Target: (2Fe-2S)-binding protein, a bacterial sequence that may be one domain of a larger protein: MPTVSVKNAQTAENTTPTERSFEVNEGELMFDGLDRQGCTLPHGCLAGSCGSCRVEILEGVENISPPSAIERNTIEALIAEYNQKYGEDHVKGKTIRLSCRTKVNGNVVIEALKS
Parent sequence at the outset, a 94-residue minibinder: GSYYYLSADELEKALRNASRIYAKNEKKFSPEELRKYMIGILKTQELLIRVLENDPNVSEETKKEYRDEFEFIKERFKERLKKLAPGVEFDYNQ

Folding the sequences together gives this model.
């Protein structure tokens, strides 16, 4: 069964981040698989157009579904907003996905992104 | 109001903005407001699909993606309305 590992942000004291792992069904939407097990990621419309369910894929990009057109357009808008707000280096090199629209087919490590 | 056709880009921005207003206010909405905003988002997405269906530069695969996502979102909102406002009917006629 695929595993989604969710990292938490470290505190100011550099405590080791807590990583929690959840088994999901193959092809299951990431948000849904986590939510049914009590791991409710930040979310809004759950439809892939608001951007509230944004996550960074830290490992396992090859193990998730490619984004559809609506998700791609939303991700592009999020990247543009991050660039405008914080500069082009803020999200450079990050793989950003929407957990409400991403299907999981193998092991993946993620972290929720802040606005 | 003004009479003009919105581009796909303008409709995608409108969809994103409407979805963000919904997300910000979901827990504060009355049952009727919740249904009304869900319907408004679906109508915006339906307009986007119509514009894309008429664009010769958009592949049939992409058009199918948008149609499938519309059906998914309808079912997602139906389920969400049952959870947040039991007893309010969801009636999106297409």
């Amino acid at each position: 069964m695929p595993t989604v590992s969710v990292k938490n942000a470290q505190t100011a004291e550099n405590t080791t981040p807590t990583e929690r792992s959840f088994e999901v069904n193959e092809g299951e939407l990431m948000f849904d698989g986590l939510d049914r097990q009590g791991c409710t990621l930040p979310h809004g419309c759950l439809a892939g157009s608001c951007g509230s369910c944004r996550v960074e894929i830290l490992e396992g990009v090859e193990n998730i579904s490619p984004p559809s057109a609506i998700e791609r357009n939303t991700i592009e808008a999020l990247i543009a907003e991050y660039n405008q707000k914080y500069g082009e280096d803020h999200v450079k090199g990050k793989t950003i996905r929407l957990s409400c629209r991403t299907k999981v087919n193998g092991n993946v490590v993620i972290e929720a992104l802040k606005s | 109001g003004s009479y003009y056709y919105l581009s796909a880009d303008e409709l995608e921005k409108a969809l994103r903005n409407a979805s963000r207003i919904y997300a910000k206010n979901e827990k504060k909405f009355s049952p009727e407001e919740l249904r009304k905003y869900m319907i408004g988002i679906l109508k915006t997405q339906e307009l986007l699909i119509r514009v894309l269906e008429n664009d010769p530069n958009v592949s049939e695969e992409t058009k199918k993606e948008y149609r499938d996502e519309f059906e998914f979102i309808k079912e997602r909102f139906k389920e969400r309305l049952k959870k947040l406002a039991p007893g309010v009917e969801f009636d999106y006629n297409q």

Every structure, contact and binding outcome described here was computed, and none was measured in the laboratory.

## Variant 1

This variant combined three substitutions in the binder: R to F at position 20, E to A at position 26 and F to G at position 72. It ranked worse than the parent sequence. In helix 1, R20 had reached the target's C50 through a hydrogen bond to its backbone and had formed a salt bridge with E81; F20 kept only a weak touch on C50. E26, also in helix 1, had made slight contact with G44, which A26 lost. In helix 3, F72 had lain against L29 and R101, and G72 had no side chain to replace it. The likely reason is the combined loss of a charge pair and an aromatic surface, but the three effects cannot be separated. All three substitutions were dropped.

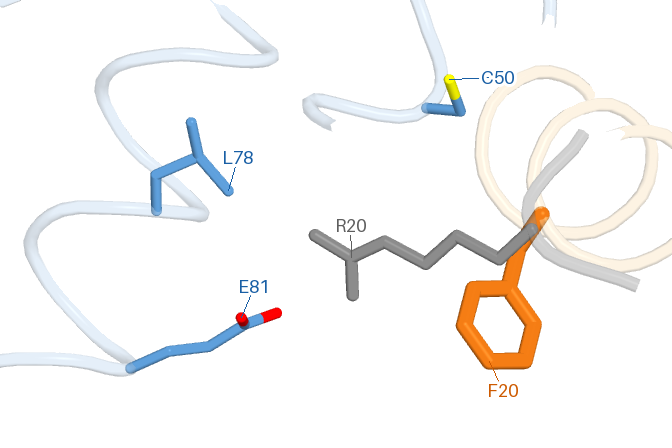
R to F at position 20, with the old side chain in gray, the new one in orange and target residues C50, L78 and E81 in blue. Dashes in these pictures mark polar contacts in a single prediction; only those that persist from model to model count as bonds in the text.

## Variant 2

A single substitution, R to K at position 76 in helix 3, was expected to give a weaker binder than the parent sequence. R76 had made a salt bridge with the target's D32, a hydrogen bond to the backbone of L46 and close contact with L46 itself. K76 preserved the salt bridge but lost both interactions with L46. Elsewhere, the binder's E65 no longer rested against S68. Lysine carries the same charge as arginine but has fewer groups able to hydrogen-bond, which probably explains why it could not do both jobs here. R76 was retained.

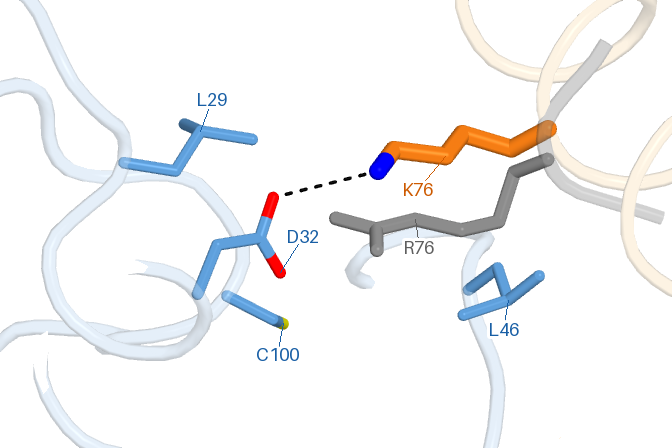
R to K at position 76, shown with target residues L29, D32, L46 and C100.

## Variant 3

Two substitutions were made on the same face of helix 1: E to L at position 12 and R to I at position 16. The modelled interaction got stronger, and both were carried forward into a new parent sequence. E12 had hydrogen-bonded to the target's N73 and lain against it; L12 kept the contact without the hydrogen bond. R16 had rested on A77, whereas I16 made only light contacts with S49, N73, T74 and A77. Nearby, the binder's L15 gained contact with I70, while Y66 lost a hydrogen bond to N73. One plausible reading is that greasier side chains suited this patch, which includes A77 and I70, better than charged ones. The pair was tested together, so neither substitution can claim the gain.

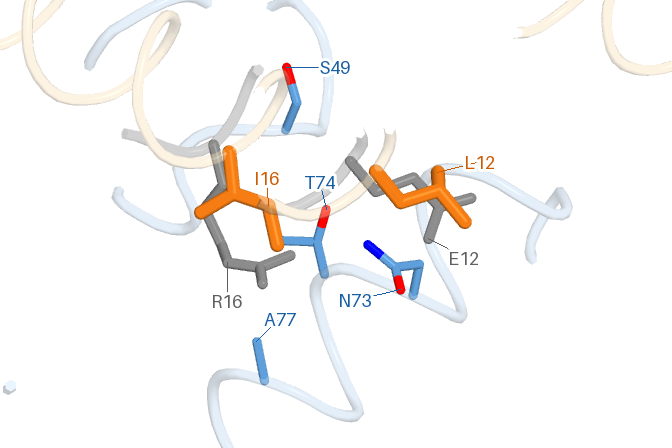
E to L at position 12 and R to I at position 16, shown with target residues S49, N73, T74 and A77.

## Variant 4

With I to G at position 73, in helix 3, the binder ranked worse than the parent sequence. I73 had lain against the target's A47, and G73 left only a faint contact there. Neighboring residues partly filled in: F72 came to rest on A47 and F77 on C45. L15, however, lost its contact with I70. Glycine removes the whole side chain and also tends to make a helix more flexible, so a less firmly held helix 3 may have contributed. I73 stayed in place.

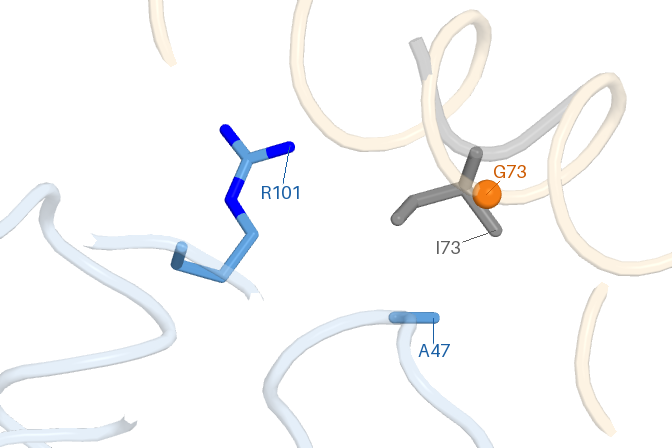
I to G at position 73, shown with target residues A47 and R101.

## Variant 5

Here S was changed to K at position 19 and K to R at position 64, and predicted binding was far weaker. S19 sits in helix 1, where it had hydrogen-bonded to the target's S49 and nestled against S49 and C50. K64, in helix 3, had made no lasting contact with the target. The model did not place the altered binder reliably, so its new contacts cannot be read. A long, charged side chain was probably too large for the space that serine had filled, although the second substitution was present too. Neither was kept.

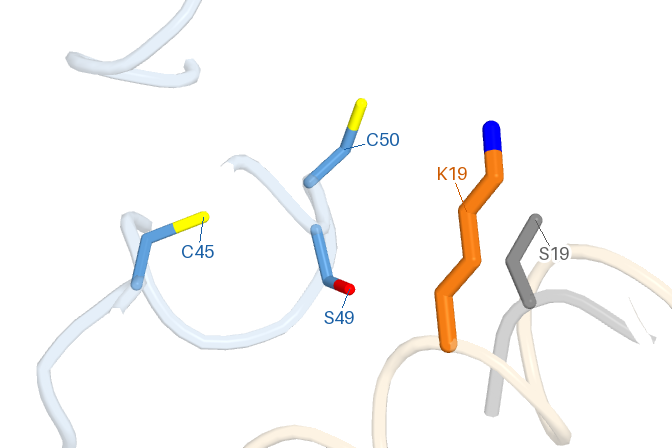
S to K at position 19, shown with target residues C45, S49 and C50.

## Variant 6

S to D at position 19, tested alone, also ranked far worse than the parent sequence. D19 was not short of partners: it formed hydrogen bonds to S52 and to the backbones of C45 and S52, and it still touched C50. What it lost was the serine's bond to S49, and the surroundings suffered as well. L15 came away from both S49 and I70, and R20 lost its hydrogen bond to the backbone of C50. The new polar contacts apparently did not repay the disturbance caused by a bulkier, negatively charged side chain. S19 was restored.

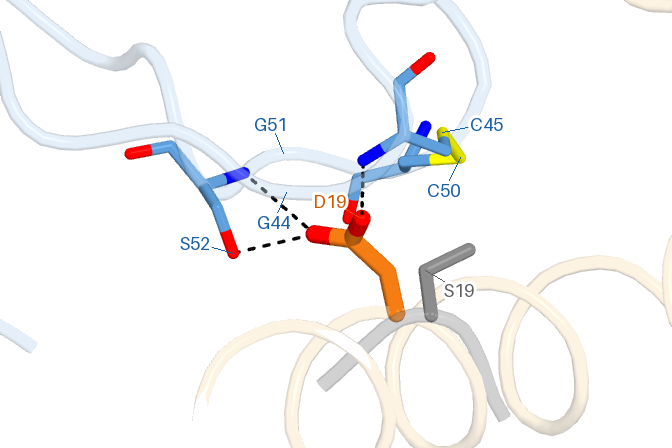
S to D at position 19, with the old binder laid onto the new pose and target residues C45, C50 and S52 among those drawn.

## Variant 7

L to A at position 12 and L to D at position 15, both in helix 1, left predicted binding about the same. A12 still rested on the target's N73, as L12 had. L15 had lain against S49 and I70; D15 exchanged those contacts for a hydrogen bond to S49. Other changes ran in both directions. Q45, in helix 2, gained hydrogen bonds to S49 and to the backbone of A47, while S19 lost its bond to S49 and E65 its bond to the backbone of A69. Gains and losses may have roughly balanced, but the pair does not show what either substitution would do alone. The parent sequence kept both leucines.

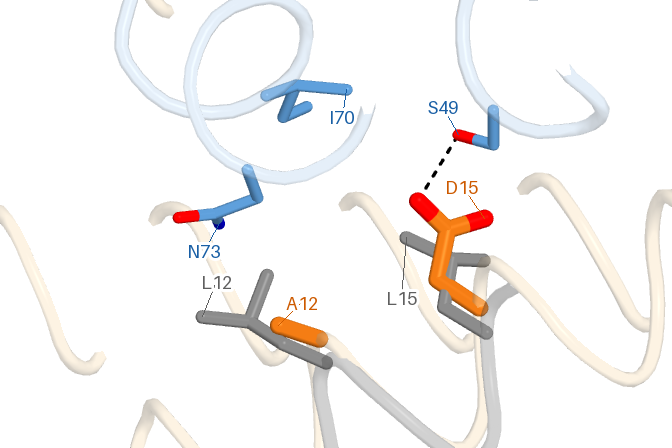
L to A at position 12 and L to D at position 15, shown with target residues S49, I70 and N73.

## Variant 8

S to P at position 19 was expected to be a far weaker binder. P19 kept contact with the target's C50 but lost the hydrogen bond to S49 that serine had supplied. L15 again lost its hold on S49 and I70, and R20 its hydrogen bond to the backbone of C50. Proline fits poorly in the middle of a helix, so a distortion of helix 1 is a likely cause of these wider losses. The parent sequence did not change.

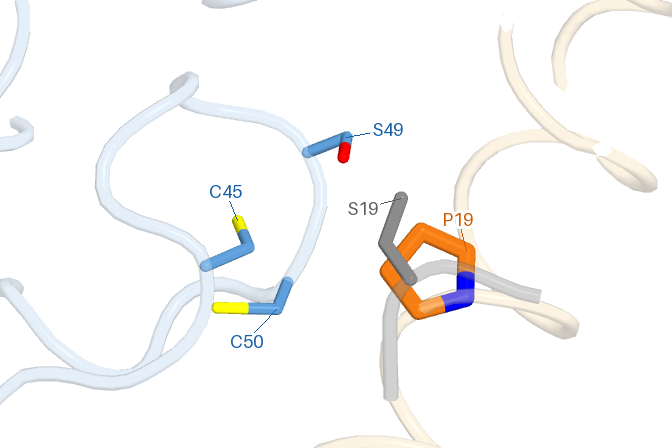
S to P at position 19, shown with target residues C45, S49 and C50.

## Variant 9

Three substitutions came together: R to K at position 20, Q to H at position 45 and E to D at position 69. The variant ranked better, and all three entered the parent sequence. K20 kept the salt bridge with the target's E81 and the contact with C50, but gave up the hydrogen bond to that residue's backbone and was no longer close to the like-charged R54. In helix 2, H45 settled against I70, which Q45 had only grazed. In helix 3, E69 had bonded to S68; D69 kept that bond, added others to the backbones of A69 and I70, and formed a salt bridge with R101. L15 lost its contacts with S49 and I70. The shorter acid at position 69 gained the most contacts and may have helped, but the improvement belongs to the trio.

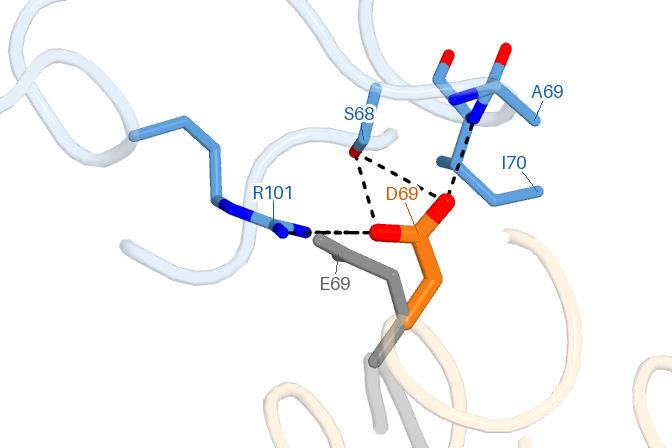
E to D at position 69, shown with target residues S68, A69, I70 and R101.

## Variant 10

I to V at position 49, in helix 2, brought no real change in predicted binding. Neither side chain had a lasting contact with the target. The only shift was at E65, which came to rest against A69. Valine is just slightly smaller than isoleucine, and a conservative change away from the interface would be expected to matter little. I49 remained.

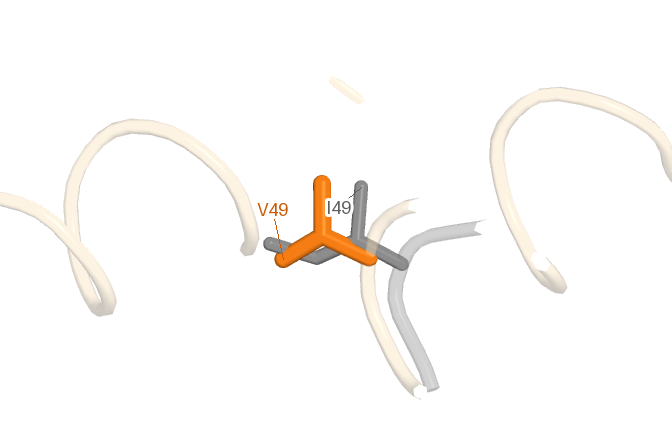
I to V at position 49, where no target residue is close enough to be drawn.

## Variant 11

K to P at position 20 and F to Y at position 77 together ranked far worse than the parent sequence. K20 had held a salt bridge with the target's E81 and lain against C50; P20 held neither. Y77, in helix 3, gained a hydrogen bond to the backbone of C45 and firmer contact with that residue. Around position 20, S19 lost its interactions with S49 and A23 its contact with C50. Proline's loss of charge and poor fit within a helix probably outweighed whatever the tyrosine offered, though the two were not tested apart. Both were set aside.

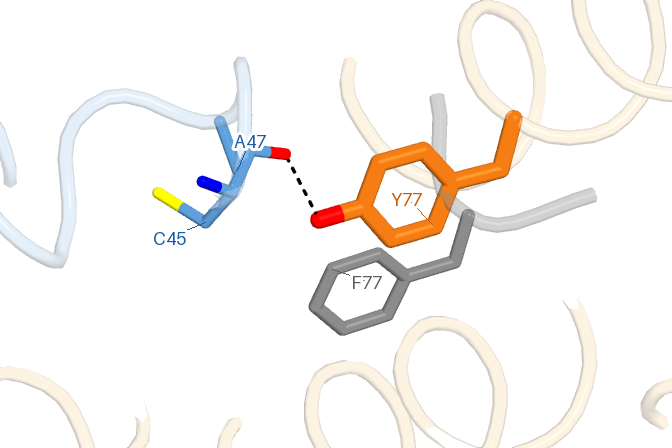
F to Y at position 77, shown with target residues C45 and A47.

## Variant 12

I to A at position 73 was predicted to strengthen binding, and A73 joined the parent sequence. The isoleucine had rested on the target's A47, while alanine only brushed it, so the direct contact shrank. Nearby residues gained instead: R76 made contact with L46 and a hydrogen bond to the backbone of C100, and E65 bonded to the backbone of A69. A smaller side chain may have let helix 3 settle more favorably, while alanine avoids the flexibility that glycine brings to a helix.

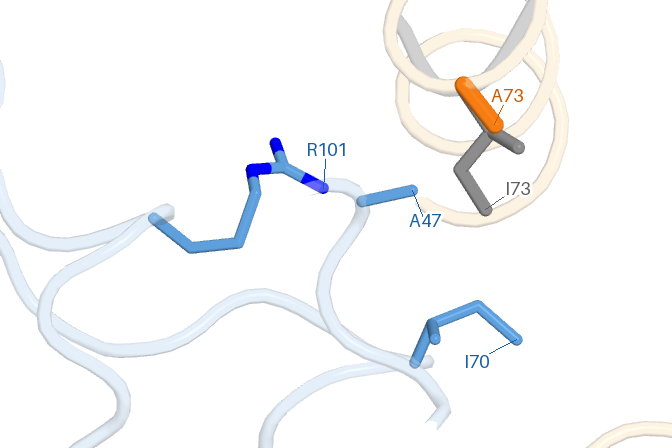
I to A at position 73, shown with target residues A47, I70 and R101.

## Variant 13

I to N at position 16 and Y to F at position 22, both in helix 1, ranked about level with the parent sequence. I16 had lain against the target's A77; N16 instead formed hydrogen bonds to N73, T74 and the backbone of S49. F22 kept the contact with C45 that Y22 had made. L15 regained S49 and I70, but H45 lost I70 and Y66 lost its hydrogen bond to N73. Polar contacts at position 16 seemingly replaced greasy ones without a net gain. The parent sequence stood.

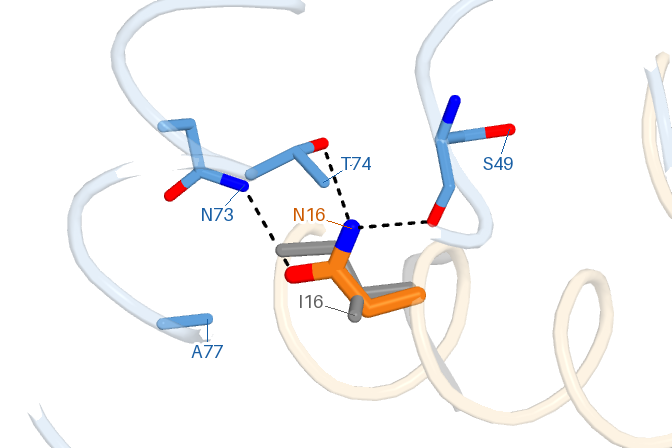
I to N at position 16, shown with target residues S49, N73, T74 and A77.

## Variant 14

I to A at position 16, E to W at position 65 and R to L at position 80 together gave a weaker predicted binder. A16 lost the contact with the target's A77 and touched S49 only lightly. In helix 3, E65 had formed a salt bridge with R72 and a hydrogen bond to the backbone of A69; W65 lay against both residues without either polar interaction. L80 still rested on L46, as R80 had. The lost charge pairing at position 65 is a reasonable suspect, but the three substitutions cannot be judged separately, and none was kept.

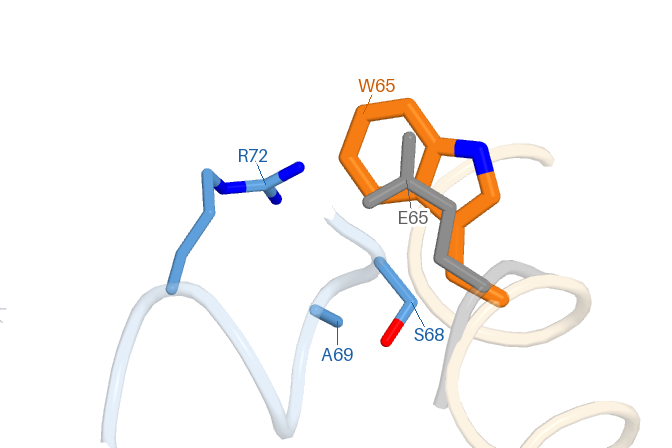
E to W at position 65, shown with target residues S68, A69 and R72.

## Variant 15

E to A at position 26, in helix 1, left the modelled interaction essentially unchanged. E26 had only grazed the target's G44, and A26 had no lasting contact. R80 gained a hydrogen bond to the backbone of G44, while F77 lost its contact with C45. So slight an original contact probably had little to lose. E26 was kept.

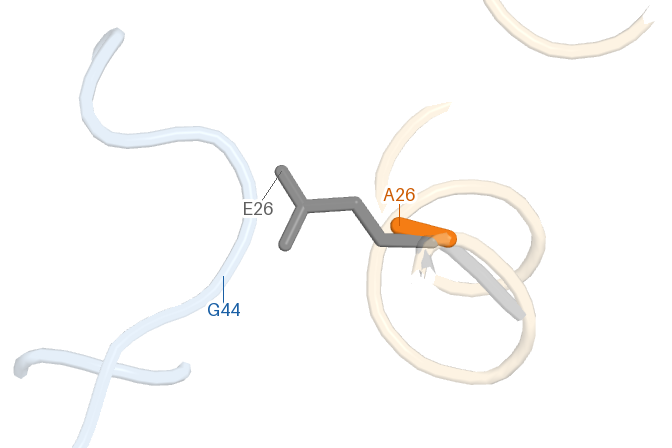
E to A at position 26, shown with target residue G44.

## Variant 16

S to L at position 19 and R to W at position 76 made the predicted binding far weaker. L19 still touched the target's S49 but lost the hydrogen bond to it and the contact with C50. W76 lay against L46 and A47 and kept a hydrogen bond to the backbone of L46, but the salt bridge with D32 and the bond to the backbone of C100 were gone. Tryptophan's broad surface could not replace arginine's charge, which probably contributed alongside the change at position 19. Neither substitution was adopted.

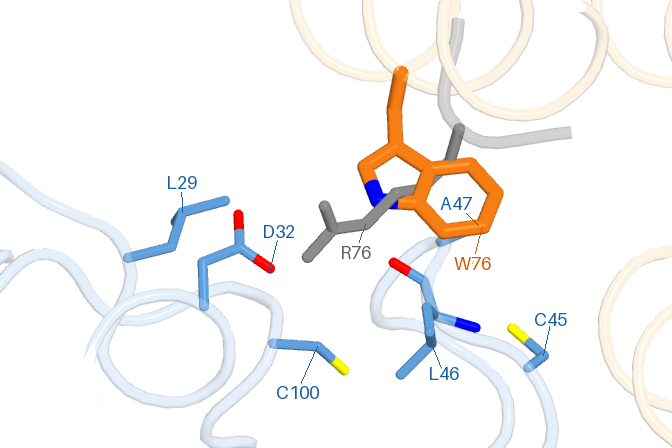
R to W at position 76, shown with target residues D32, L46, A47 and C100 among those drawn.

## The best design and what the target favors

The best design was the parent sequence left after variant 12, carrying L12, I16, K20, H45, D69 and A73. It ranked far better than the starting sequence, with a confidently predicted interface: GSYYYLSADELLKALINASKIYAKNEKKFSPEELRKYMIGILKTHELLIRVLENDPNVSEETKKEYRDDFEFAKERFKERLKKLAPGVEFDYNQ

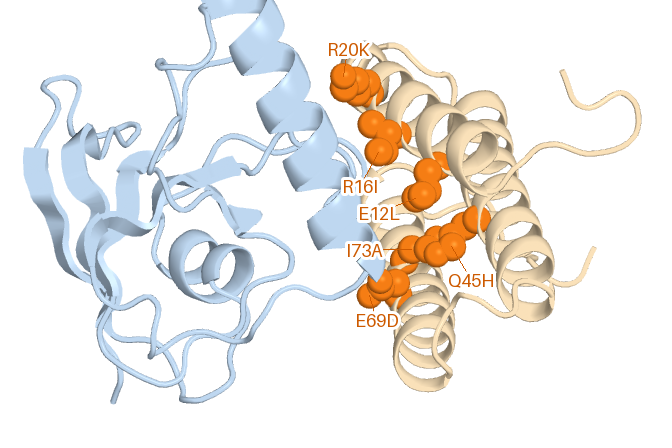
The whole final complex, with the target in pale blue, the binder in pale orange and the side chains that differ from the start as orange spheres.

The predictions favor a binder that sets helices 1 and 3 against the target's cysteine-bearing loops and the helical stretch from A69 to E81.

Position 19 gave the clearest lesson. It favored a small side chain able to hydrogen-bond to S49 while fitting beside C50. Aspartate and proline each ranked far worse alone, and lysine and leucine did so in company with other substitutions.

Position 76 favored arginine, which paired with D32 while bonding to the backbones of L46 and C100. Lysine alone ranked worse even with its charge intact, and tryptophan appeared in a far worse pair.

Position 73 favored alanine over isoleucine, whereas glycine ranked worse than isoleucine in an earlier parent sequence. Small, but not bare, seems the best guide.

Other lessons are less certain because substitutions came together. Position 20 appears to want a positive charge facing E81: lysine came in with an improved trio, while phenylalanine and proline appeared in weaker combinations. Aspartate at position 69, which reached S68, A69, I70 and R101, and histidine at position 45, against I70, belonged to that same improved trio. An acid at position 65, facing R72, and an aromatic at position 72, against L29, A47 and R101, also look worth keeping.

Positions 12 and 16 improved as a greasy pair, yet later changes there, made alongside others, sometimes cost nothing, so they seem more forgiving. Positions 26 and 49 tolerated their single substitutions and offer room for change.

The predictions advise against bulk, negative charge or proline at position 19, against giving up arginine at position 76, and against proline within helix 1. They also caution that added contacts are not enough: aspartate at position 19 gained several hydrogen bonds and still ranked far worse.